The target is the chemotaxis protein CheW from a Thermoprotei archaeon, possibly a single domain of it.

Target sequence: MQVASLRGEGGEELQMVIFKLGDETFGVDVHQVREIIKMKEYTRIPNAPPYIRGVINLRGQITVIIDLQKIFNMRSGSVESSDSRIIIVDAKDANVGIMVDAVLGVTRIQRKNVEPPPLLSKSKNLEFIKGIAKHGENLVIIIDLEQLLSHIKNTEASTVEIGGEATSVENPGP

The starting design is a 71-residue helical minibinder: SIEMTVEELEAMSTEELKRLLRELLEAMERRGKERYYDAAHIVVLLLRIRDDDDDELIRAFWRYRRKRRRR

This is the structural model for those sequences.
Amino acid sequence: MQVASLRGEGGEELQMVIFKLGDETFGVDVHQVREIIKMKEYTRIPNAPPYIRGVINLRGQITVIIDLQKIFNMRSGSVESSDSRIIIVDAKDANVGIMVDAVLGVTRIQRKNVEPPPLLSKSKNLEFIKGIAKHGENLVIIIDLEQLLSHIKNTEASTVEIGGEATSVENPGP
Amino acid sequence: SIEMTVEELEAMSTEELKRLLRELLEAMERRGKERYYDAAHIVVLLLRIRDDDDDELIRAFWRYRRKRRRR
């Protein structure tokens, strides 16, 4: 008997980690998830943007912890519990941790069942949503994690340039 | 080899998942085939969702993953 392997995704399916933030259900591509850990105390960063909760040291690597509820401008109402987790996702040069209220599981979602984000909302953050899919009786908001992380990096770079705090960035040469 | 779906993996007990993970790690070491990696990855995620503590199998998977990324 040979060892079992996972059925490939093919072009027709997405394999997603499904999680809760407040009353909403979200999904990210399982291949972008490095690991899932229990909540850990994080070191707060003075003057960080509100969506940066802080950093943790994960086996010698500094991992920035972000709060998607702040990024999506959701109601603050989540309470940390024993179900809370940090989802560690791959960002090109570093790992980023996403605080979530619970991880519901890993599931397959048919690409044909993914619909565009609802109806031309004026929300600035719709560009980070790949689409909405049904899973059972729930709707799953599928995040474009690459776009989200890229936007955060670009916003931070603009903020830093406006603040003018890159101490060695300008060679002084009048 | 037998192909499994994510739903079939989710239906397995924690003990069954650990046995499968051991088999997958052995197969990846002996055969060097990438097709077992995705299954092992999902099994590790499921174990962590179930609040299973870091054990030697999960740490072995992370060591395997680090070696692959460092090439």
């Amino acid at each position: 008997m040979q060892v079992a392997s996972l059925r490939g995704e093919g072009g027709e399916e997405l394999q997603m980690v499904i999680f809760k933030l407040g009353d909403e259900t979200f999904g990210v591509d399982v291949h972008q998830v490095r690991e899932i850990i229990k909540m850990k105390e994080y070191t707060r960063i003075p003057n960080a943007p509100p969506y940066i909760r802080g950093v943790i040291n994960l086996r010698g690597q500094i991992t920035v912890i972000i709060d998607l509820q702040k990024i999506f401008n959701m109601r603050s109402g989540s309470v940390e519990s024993s179900d809370s987790r940090i989802i560690i996702v791959d960002a090109k040069d570093a790992n980023v941790g996403i605080m979530v209220d619970a991880v519901l599981g890993v599931t397959r979602i048919q690409r044909k069942n993914v619909e565009p984000p609802p109806l031309l909302s004026k929300s600035k953050n719709l560009e980070f949503i790949k689409g909405i899919a049904k899973h059972g009786e729930n709707l799953v908001i599928i995040i474009d994690l690459e776009q989200l992380l890229s936007h955060i990096k670009n916003t931070e770079a603009s903020t830093v340039e406006i603040g003018g705090e890159a101490t060695s960035v300008e060679n002084p040469g009048p | 080899s037998i192909e499994m779906t994510v739903e079939e993996l989710e239906a397995m007990s924690t003990e069954e998942l650990k046995r499968l993970l051991r088999e997958l790690l052995e197969a990846m070491e002996r055969r060097g085939k990438e097709r077992y990696y995705d299954a092992a990855h999902i099994v590790v995620l499921l174990l962590r969702i179930r609040d299973d503590d870091d054990d030697e199998l999960i740490r072995a998977f992370w060591r395997y993953r680090r070696k692959r990324r460092r090439r």

The site combines the target's N-terminal loop, from Met1 to Arg7, with a surface formed largely by its strands, including Arg34 to Ile37 and Val103 to Arg108. Below, target residues are labelled as such, and all others belong to the binder. Each variant is built on and compared with the reference, meaning the best design so far. All structures and effects come from computation, and none from experiment.

Q: What do Ile2Glu, Glu23Ala and Arg48Gln do?

A: The variant is predicted to be advantageous. In helix 3, Gln48 keeps arginine's hydrogen bond to the backbone of target Ile36 and adds packing and a hydrogen bond with target Glu35, which may explain the gain. Glu2 preserves the backbone pairing with target Ser5, and Ala23 remains peripheral. All three replacements enter the reference.

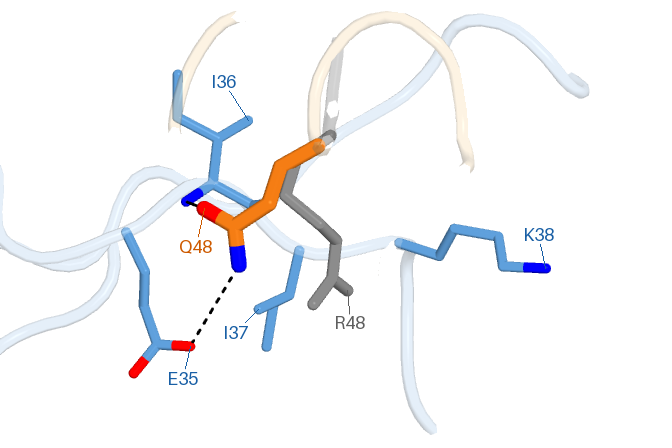
Arg48Gln is shown by target Glu35 to Lys38, with the old side chain gray, the new one orange and target residues blue. Here and below, any dashes link polar atoms that lie close in one sampled model; the text goes by what most predictions agree on, which may be fewer bonds.

Q: How do Glu7Tyr, Glu10Asp and Arg65Lys fare?

A: Computed binding goes down sharply. In helix 1, Tyr7 loses the salt bridge to target Arg108, and Asp10, probably too short, loses the hydrogen bond to the backbone of target Val106. In helix 4, Lys65 gives up the bonds to target Arg34 and Glu35 while leaving a positive charge beside that arginine.

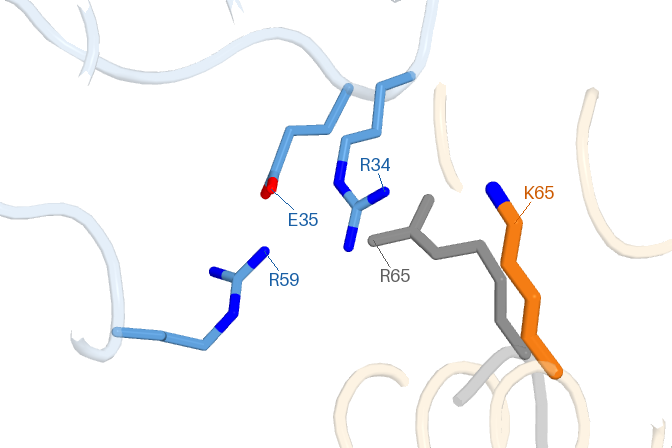
Arg65Lys is shown with target Arg34, Glu35 and Arg59.

Q: What about Val6Pro, Ala39Leu and Arg65Gln?

A: They are predicted to be damaging. Pro6 loses contact with target Gln15, and Gln65 only grazes target Arg34, with no salt bridge to target Glu35. Leu39 reaches more of the target's N-terminal loop than alanine does, although its bulk may fit poorly there.

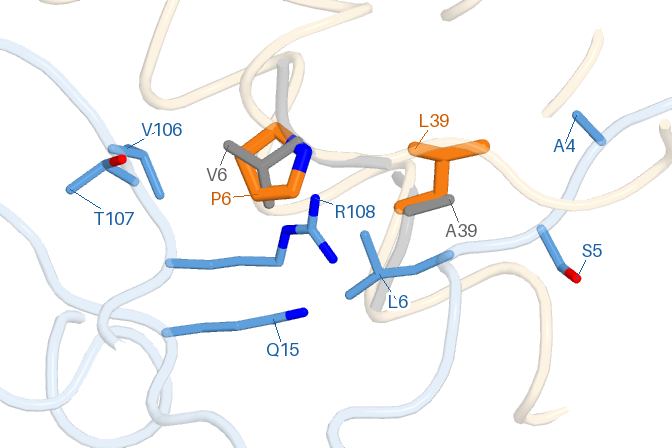
Val6Pro and Ala39Leu appear with target Ala4 to Leu6, Gln15 and Val106 to Arg108.

Q: What follows from Val6Pro, Glu10Met and Arg66Glu?

A: The set is predicted to be tolerated, and the reference stays. Met10 trades a hydrogen bond for packing against target Gly105 and Val106, plausibly an even exchange. Pro6 touches target Leu6 in place of target Gln15, and position 66 has no lasting contact before or after.

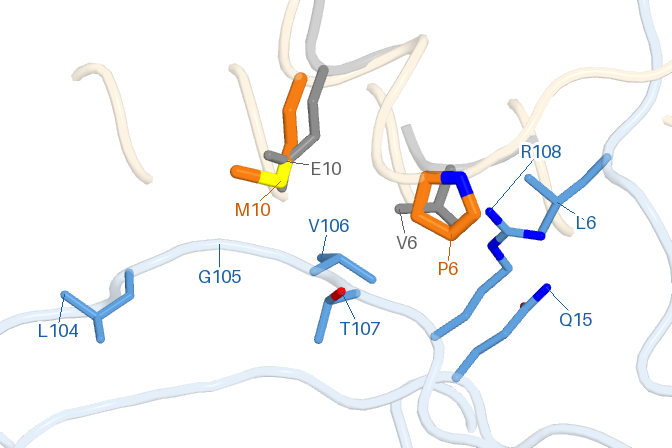
Val6Pro and Glu10Met appear with target Leu6, Gln15 and Leu104 to Arg108.

Q: What is the effect of Leu46Ile, Gln48Leu and Trp62Phe?

A: Computed binding is about level. Leu48 loses glutamine's hydrogen bonds but still rests against target Glu35 and Ile36, suggesting that packing supplies much of this position's value. Phe62 retains tryptophan's partners, target Glu35 and Arg59, while position 46 loses only a faint contact.

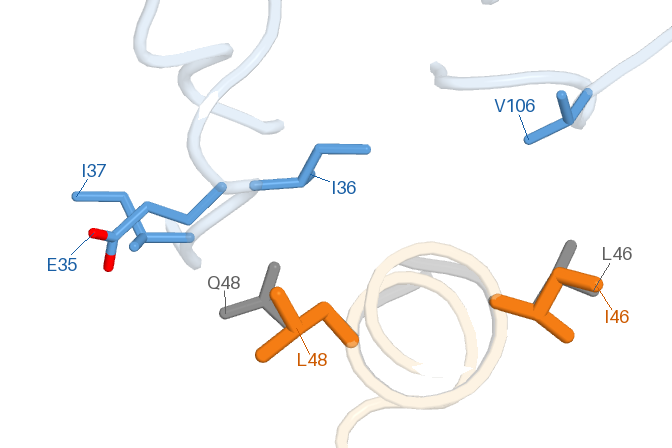
Gln48Leu and Leu46Ile are drawn with target Glu35 to Ile37 and Val106.

Q: How does the design respond to Arg35Tyr, His41Trp and Ile49Phe?

A: This variant is predicted to be strongly damaging. All three aromatics in helix 3 add packing: Tyr35 with target Ser5, Trp41 with target Val30 and His31, and Phe49 with target Leu104. Ile42 loses target Leu6, but the contacts hardly explain so large a drop. The rings may crowd the helix against the target.

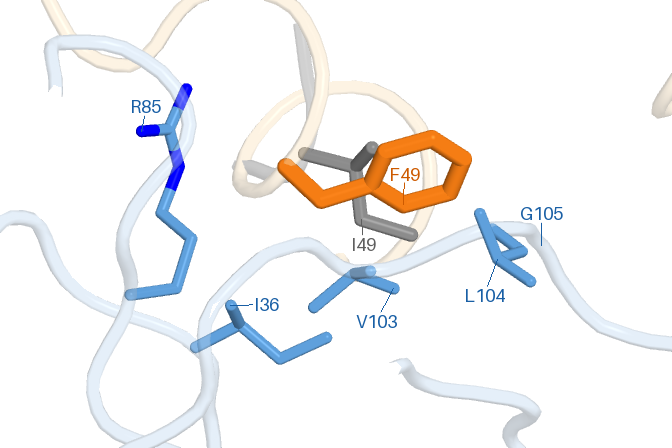
Ile49Phe is shown with target Ile36, Arg85 and Val103 to Gly105.

Q: What happens with Glu3Asp, Thr5Val and Arg19Tyr?

A: Computed binding goes down. Each new side chain keeps its predecessor's packing, and Asp3 adds a hydrogen bond to target Ser5. However, Glu2 loses its backbone bond to that serine, so poorer pairing between the two N-terminal segments is a possible cause.

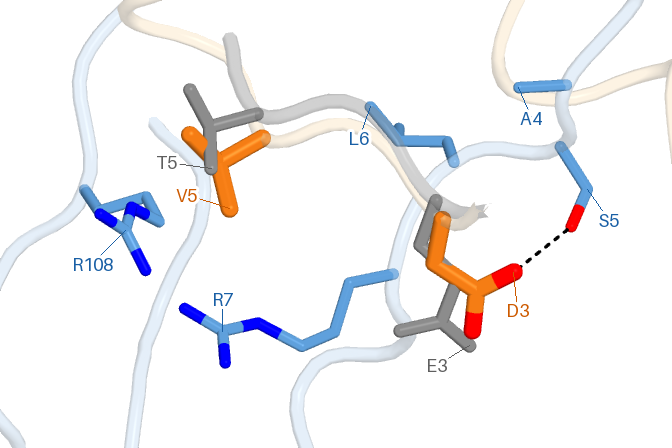
Thr5Val and Glu3Asp appear with target Ala4 to Arg7 and Arg108.

Q: And Thr5Asp, His41Tyr and Leu45Tyr?

A: Together they are predicted to be very damaging. Asp5 gains a salt bridge to target Arg7, but Glu7 loses its bridge to target Arg108. Tyr41 bonds to target His31 instead of the backbone of target Val33, which now bonds to Tyr45. Fitting two large rings here may shift helix 3 unfavorably.

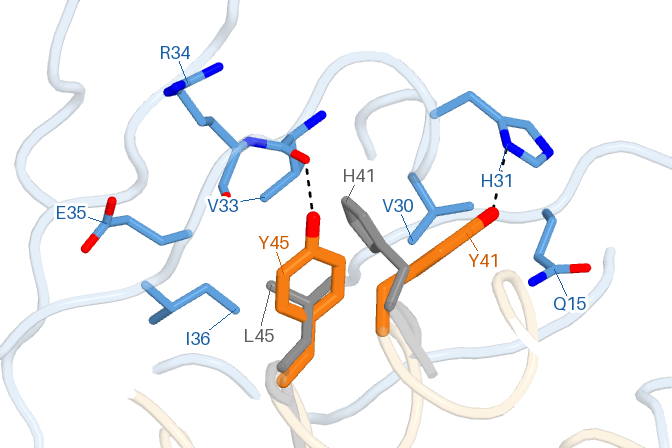
Leu45Tyr and His41Tyr are drawn with target Val30, His31 and Val33 to Ile36.

Q: What do Glu10Arg, Leu24Lys and Asp38Glu bring?

A: Computed binding falls steeply. Arg10 lacks glutamate's hydrogen bond to the backbone of target Val106, and Lys24 in helix 2 sets a charged side chain against nonpolar target Val3. Either could be costly. Glu38 leaves target Leu6 to bond with target His31, approaching the like-charged target Glu9.

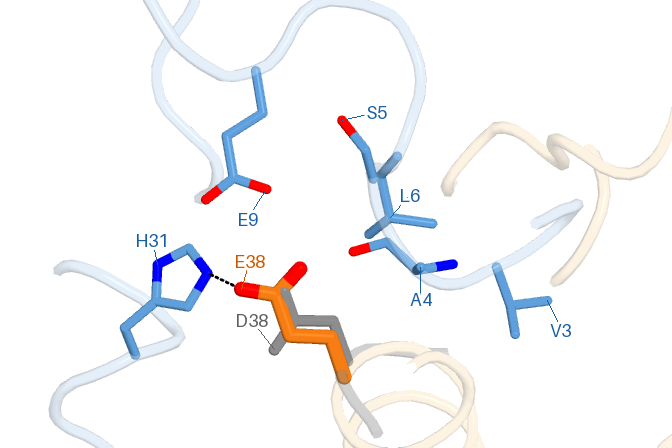
Asp38Glu is shown with target Val3 to Leu6, Glu9 and His31.

Q: How do Leu46Tyr, Ile49Trp and Asp51Glu compare with the reference?

A: They are predicted to be severely damaging. Tyr46 bonds to the backbone of target Val106, while Glu10 loses its own bond there. Trp49 adds bulk without new partners, perhaps overfilling the patch around target Ile36 and Val103. Glu51 drops aspartate's salt bridge to target Lys38.

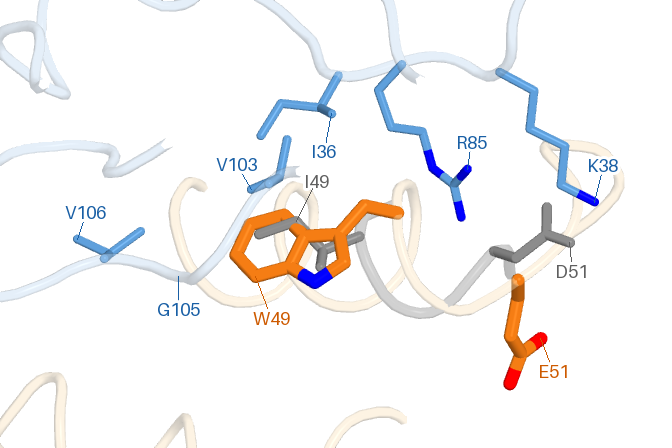
Ile49Trp and Asp51Glu appear with target Ile36, Lys38, Arg85, Val103, Gly105 and Val106.

Q: What comes of Asp51Gly, Trp62Leu and Arg65Gln?

A: Computed binding goes up. Gln65 keeps the packing and backbone hydrogen bond with target Arg34 while removing a positive charge near target Arg34 and Arg59. That relief may outweigh the lost salt bridge to target Glu35. In the earlier variant containing Gln65 the hydrogen bond is absent, so context seems to matter. Leu62 still meets target Glu35 but leaves target Arg59, and Gly51 holds target Lys38 through a backbone hydrogen bond instead of a salt bridge. This variant becomes the reference.

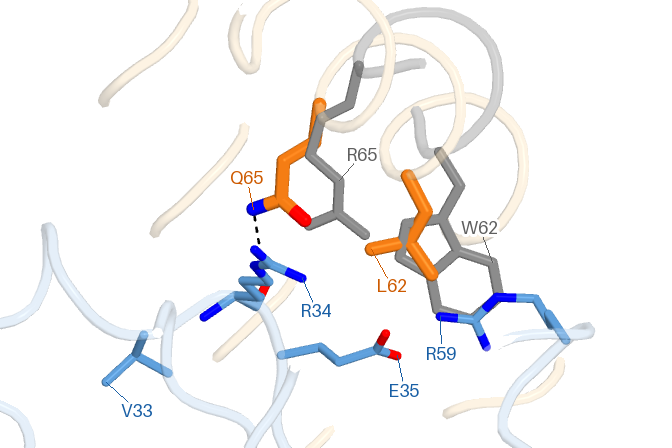
Arg65Gln and Trp62Leu are drawn with target Val33 to Glu35 and Arg59.

Q: What about Met4Tyr, Glu10Met and Leu24Asn?

A: They are predicted to be tolerated and are not carried forward. Tyr4 keeps the bonds to target Ser5 and Arg7, which run between backbones and need no particular side chain. Met10 again swaps its hydrogen bond for packing. Asn24 stays against target Val3 and adds a bond to the backbone of target Ala4.

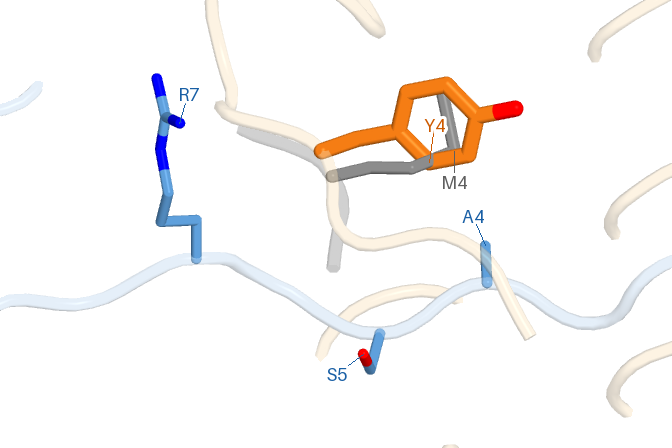
Met4Tyr is shown with target Ala4, Ser5 and Arg7.

Q: How do Leu24Asn, Asp38Glu and Ile42Thr fare?

A: Computed binding hardly moves. Asn24 again bonds to target Ala4, and Thr42 contacts target Val106 rather than target Val30. Glu38 keeps target Leu6, and its new hydrogen bond to target His31 may be offset by repulsion from target Glu9.

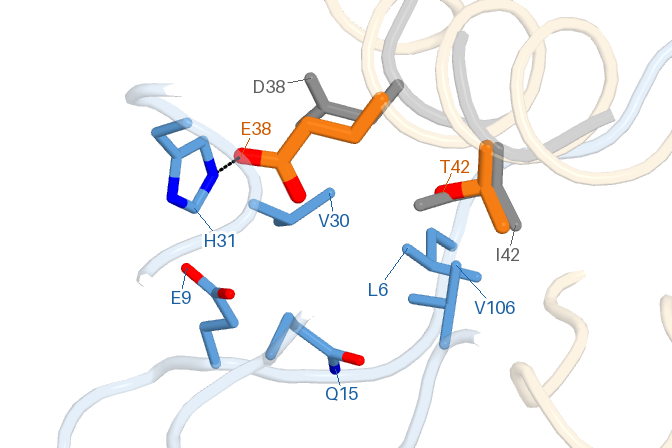
Asp38Glu and Ile42Thr appear with target Leu6, Glu9, Val30, His31 and Val106.

Q: What results from Ala39Asn, Arg50Gln and Gly51Val?

A: Computed binding goes down a long way. Asn39 bonds to the backbone of target Ala4, but Tyr36 loses that alanine and Asp38 loses target Leu6, suggesting that a larger residue unsettles the packing around the loop. Val51 lacks glycine's bond to target Lys38, possibly because valine allows fewer backbone shapes. Gln50 loses only a light touch on target Arg85.

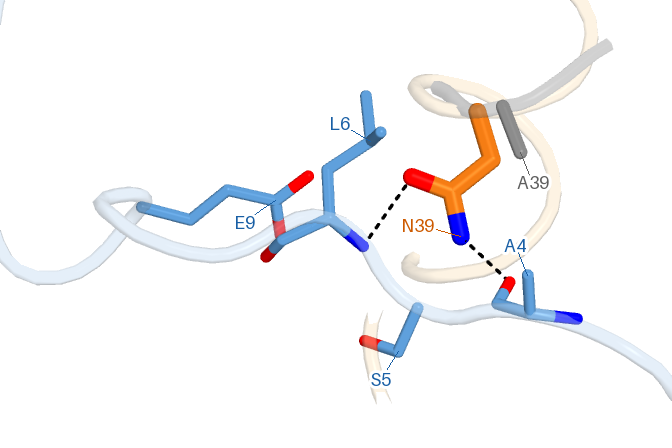
Ala39Asn is drawn with target Ala4 to Leu6 and Glu9.

Q: What do Ala23Glu, Gln48Arg and Gln65Arg do?

A: Restoring these starting residues is predicted to be damaging. Both arginines form salt bridges with target Glu35, but both lie near target Arg59, and Arg65 also lies near target Arg34. Neutral glutamines probably suit this mixed-charge surface better. Meanwhile, Glu23 settles against target Met1 and Leu62 loses target Glu35.

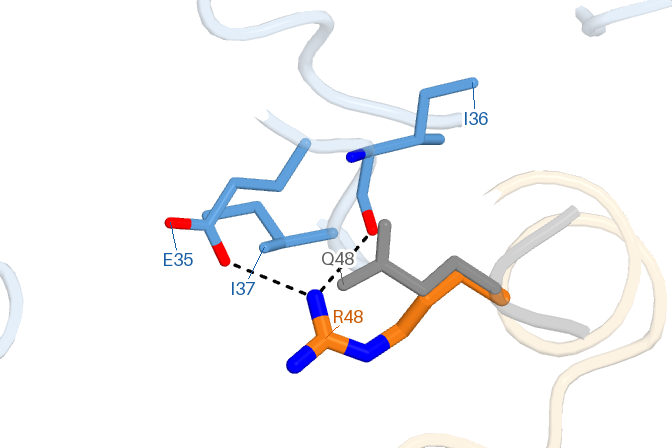
Gln48Arg is shown with target Glu35, Ile36 and Ile37.

Q: What happens with Met4Tyr, Leu24Asn and Arg70Gln?

A: The variant is predicted to be tolerated, leaving the reference in place. Tyr4 preserves methionine's contacts, and Asn24 adds its bond to target Ala4, again without evident benefit. Neither arginine nor glutamine at position 70 engages the target consistently.

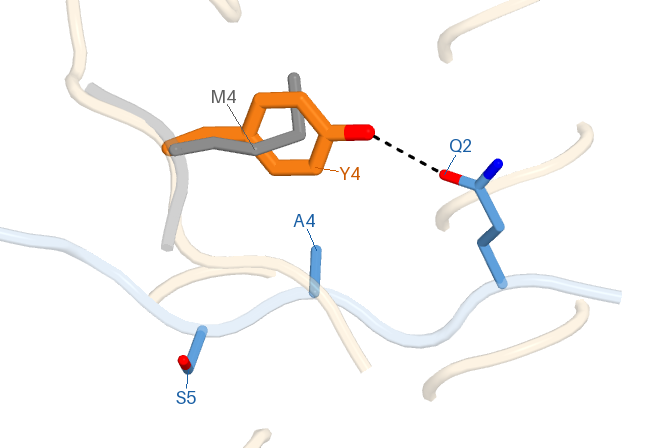
Met4Tyr appears with target Gln2, Ala4 and Ser5.

Q: And Glu10Met, Asp38Glu and Leu46Ile?

A: Computed binding is essentially unchanged. Met10 lies against target Gly105 instead of bonding to target Val106, and new hydrogen bonds from Glu7 to target Thr107 and Arg108 may help compensate. Glu38 stays on target Leu6, and Ile46 remains at the fringe.

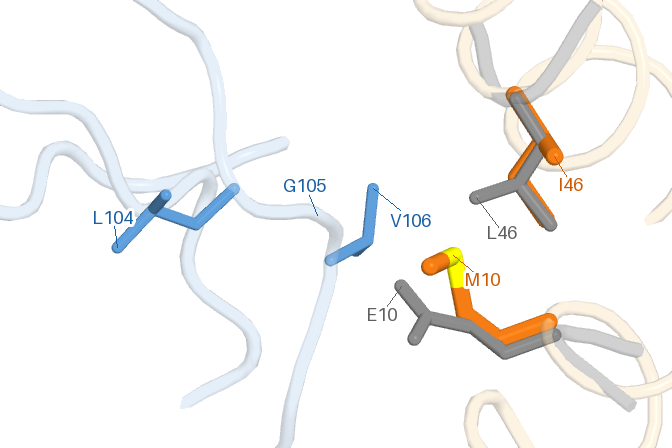
Glu10Met and Leu46Ile are drawn with target Leu104 to Val106.

Q: What is the effect of Met4Ser, His41Ile and Leu62Tyr?

A: The combination is predicted to be highly damaging. Ser4 keeps the backbone pairing but no longer covers target Ala4, and nonpolar Ile41 cannot make histidine's hydrogen bond to target Val33. Tyr62 still meets target Glu35, but Gln48 loses its bonds to target Glu35 and Arg85. Any of these losses could contribute.

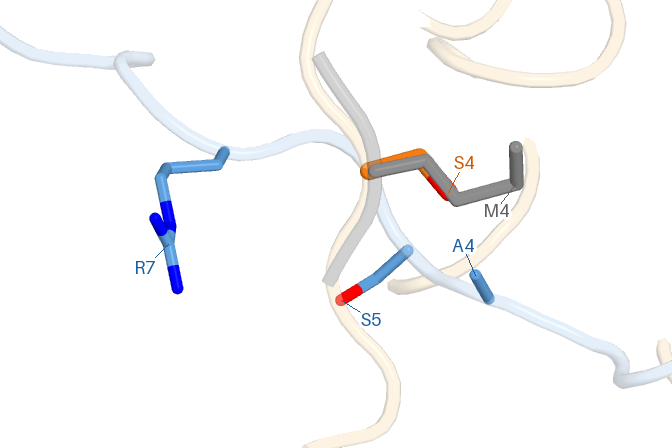
Met4Ser is shown with target Ala4, Ser5 and Arg7.

The best design carries Ile2Glu, Glu23Ala, Arg48Gln, Asp51Gly, Trp62Leu and Arg65Gln. Its computed binding is far better than that of the starting design, and its interface is modelled with confidence.

Final sequence: SEEMTVEELEAMSTEELKRLLRALLEAMERRGKERYYDAAHIVVLLLQIRGDDDDELIRAFLRYQRKRRRR

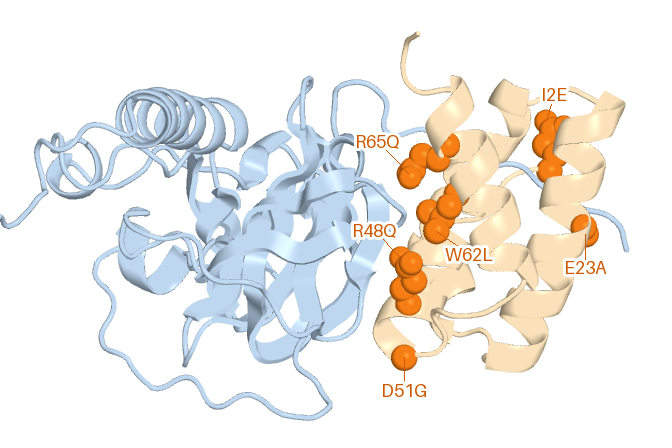
The final complex is shown with the target pale blue, the binder pale orange and side chains that differ from the start as orange spheres.

Q: What does this target want from a binder?

A: Because the replacements come in groups, preferences at single positions are inferences. The predictions favor an N-terminal segment whose backbone pairs with target Ser5 and Arg7, with a sizeable residue at position 4, methionine or tyrosine, covering target Ala4. In helix 1, they favor Glu7 facing target Arg108, and either a hydrogen-bonding glutamate or a well-packed methionine at position 10.

Helix 3 carries the center of the modelled interface. Tyr36 and a small Ala39 meet the target's N-terminal loop, His41 bonds to the backbone of target Val33, and aliphatic Leu45 and Ile49 lie against target Ile36. Around target Arg34, Glu35 and Arg59, the predictions favor neutral side chains: glutamine or leucine at 48, and leucine at 62 together with glutamine at 65. Position 51 is best kept in contact with target Lys38, as glycine or aspartate allows.

The predictions disfavor variants that replace His41, enlarge Ala39, put aromatic rings at 45 or 49, or return arginines to 48 and 65, even when those variants add contacts.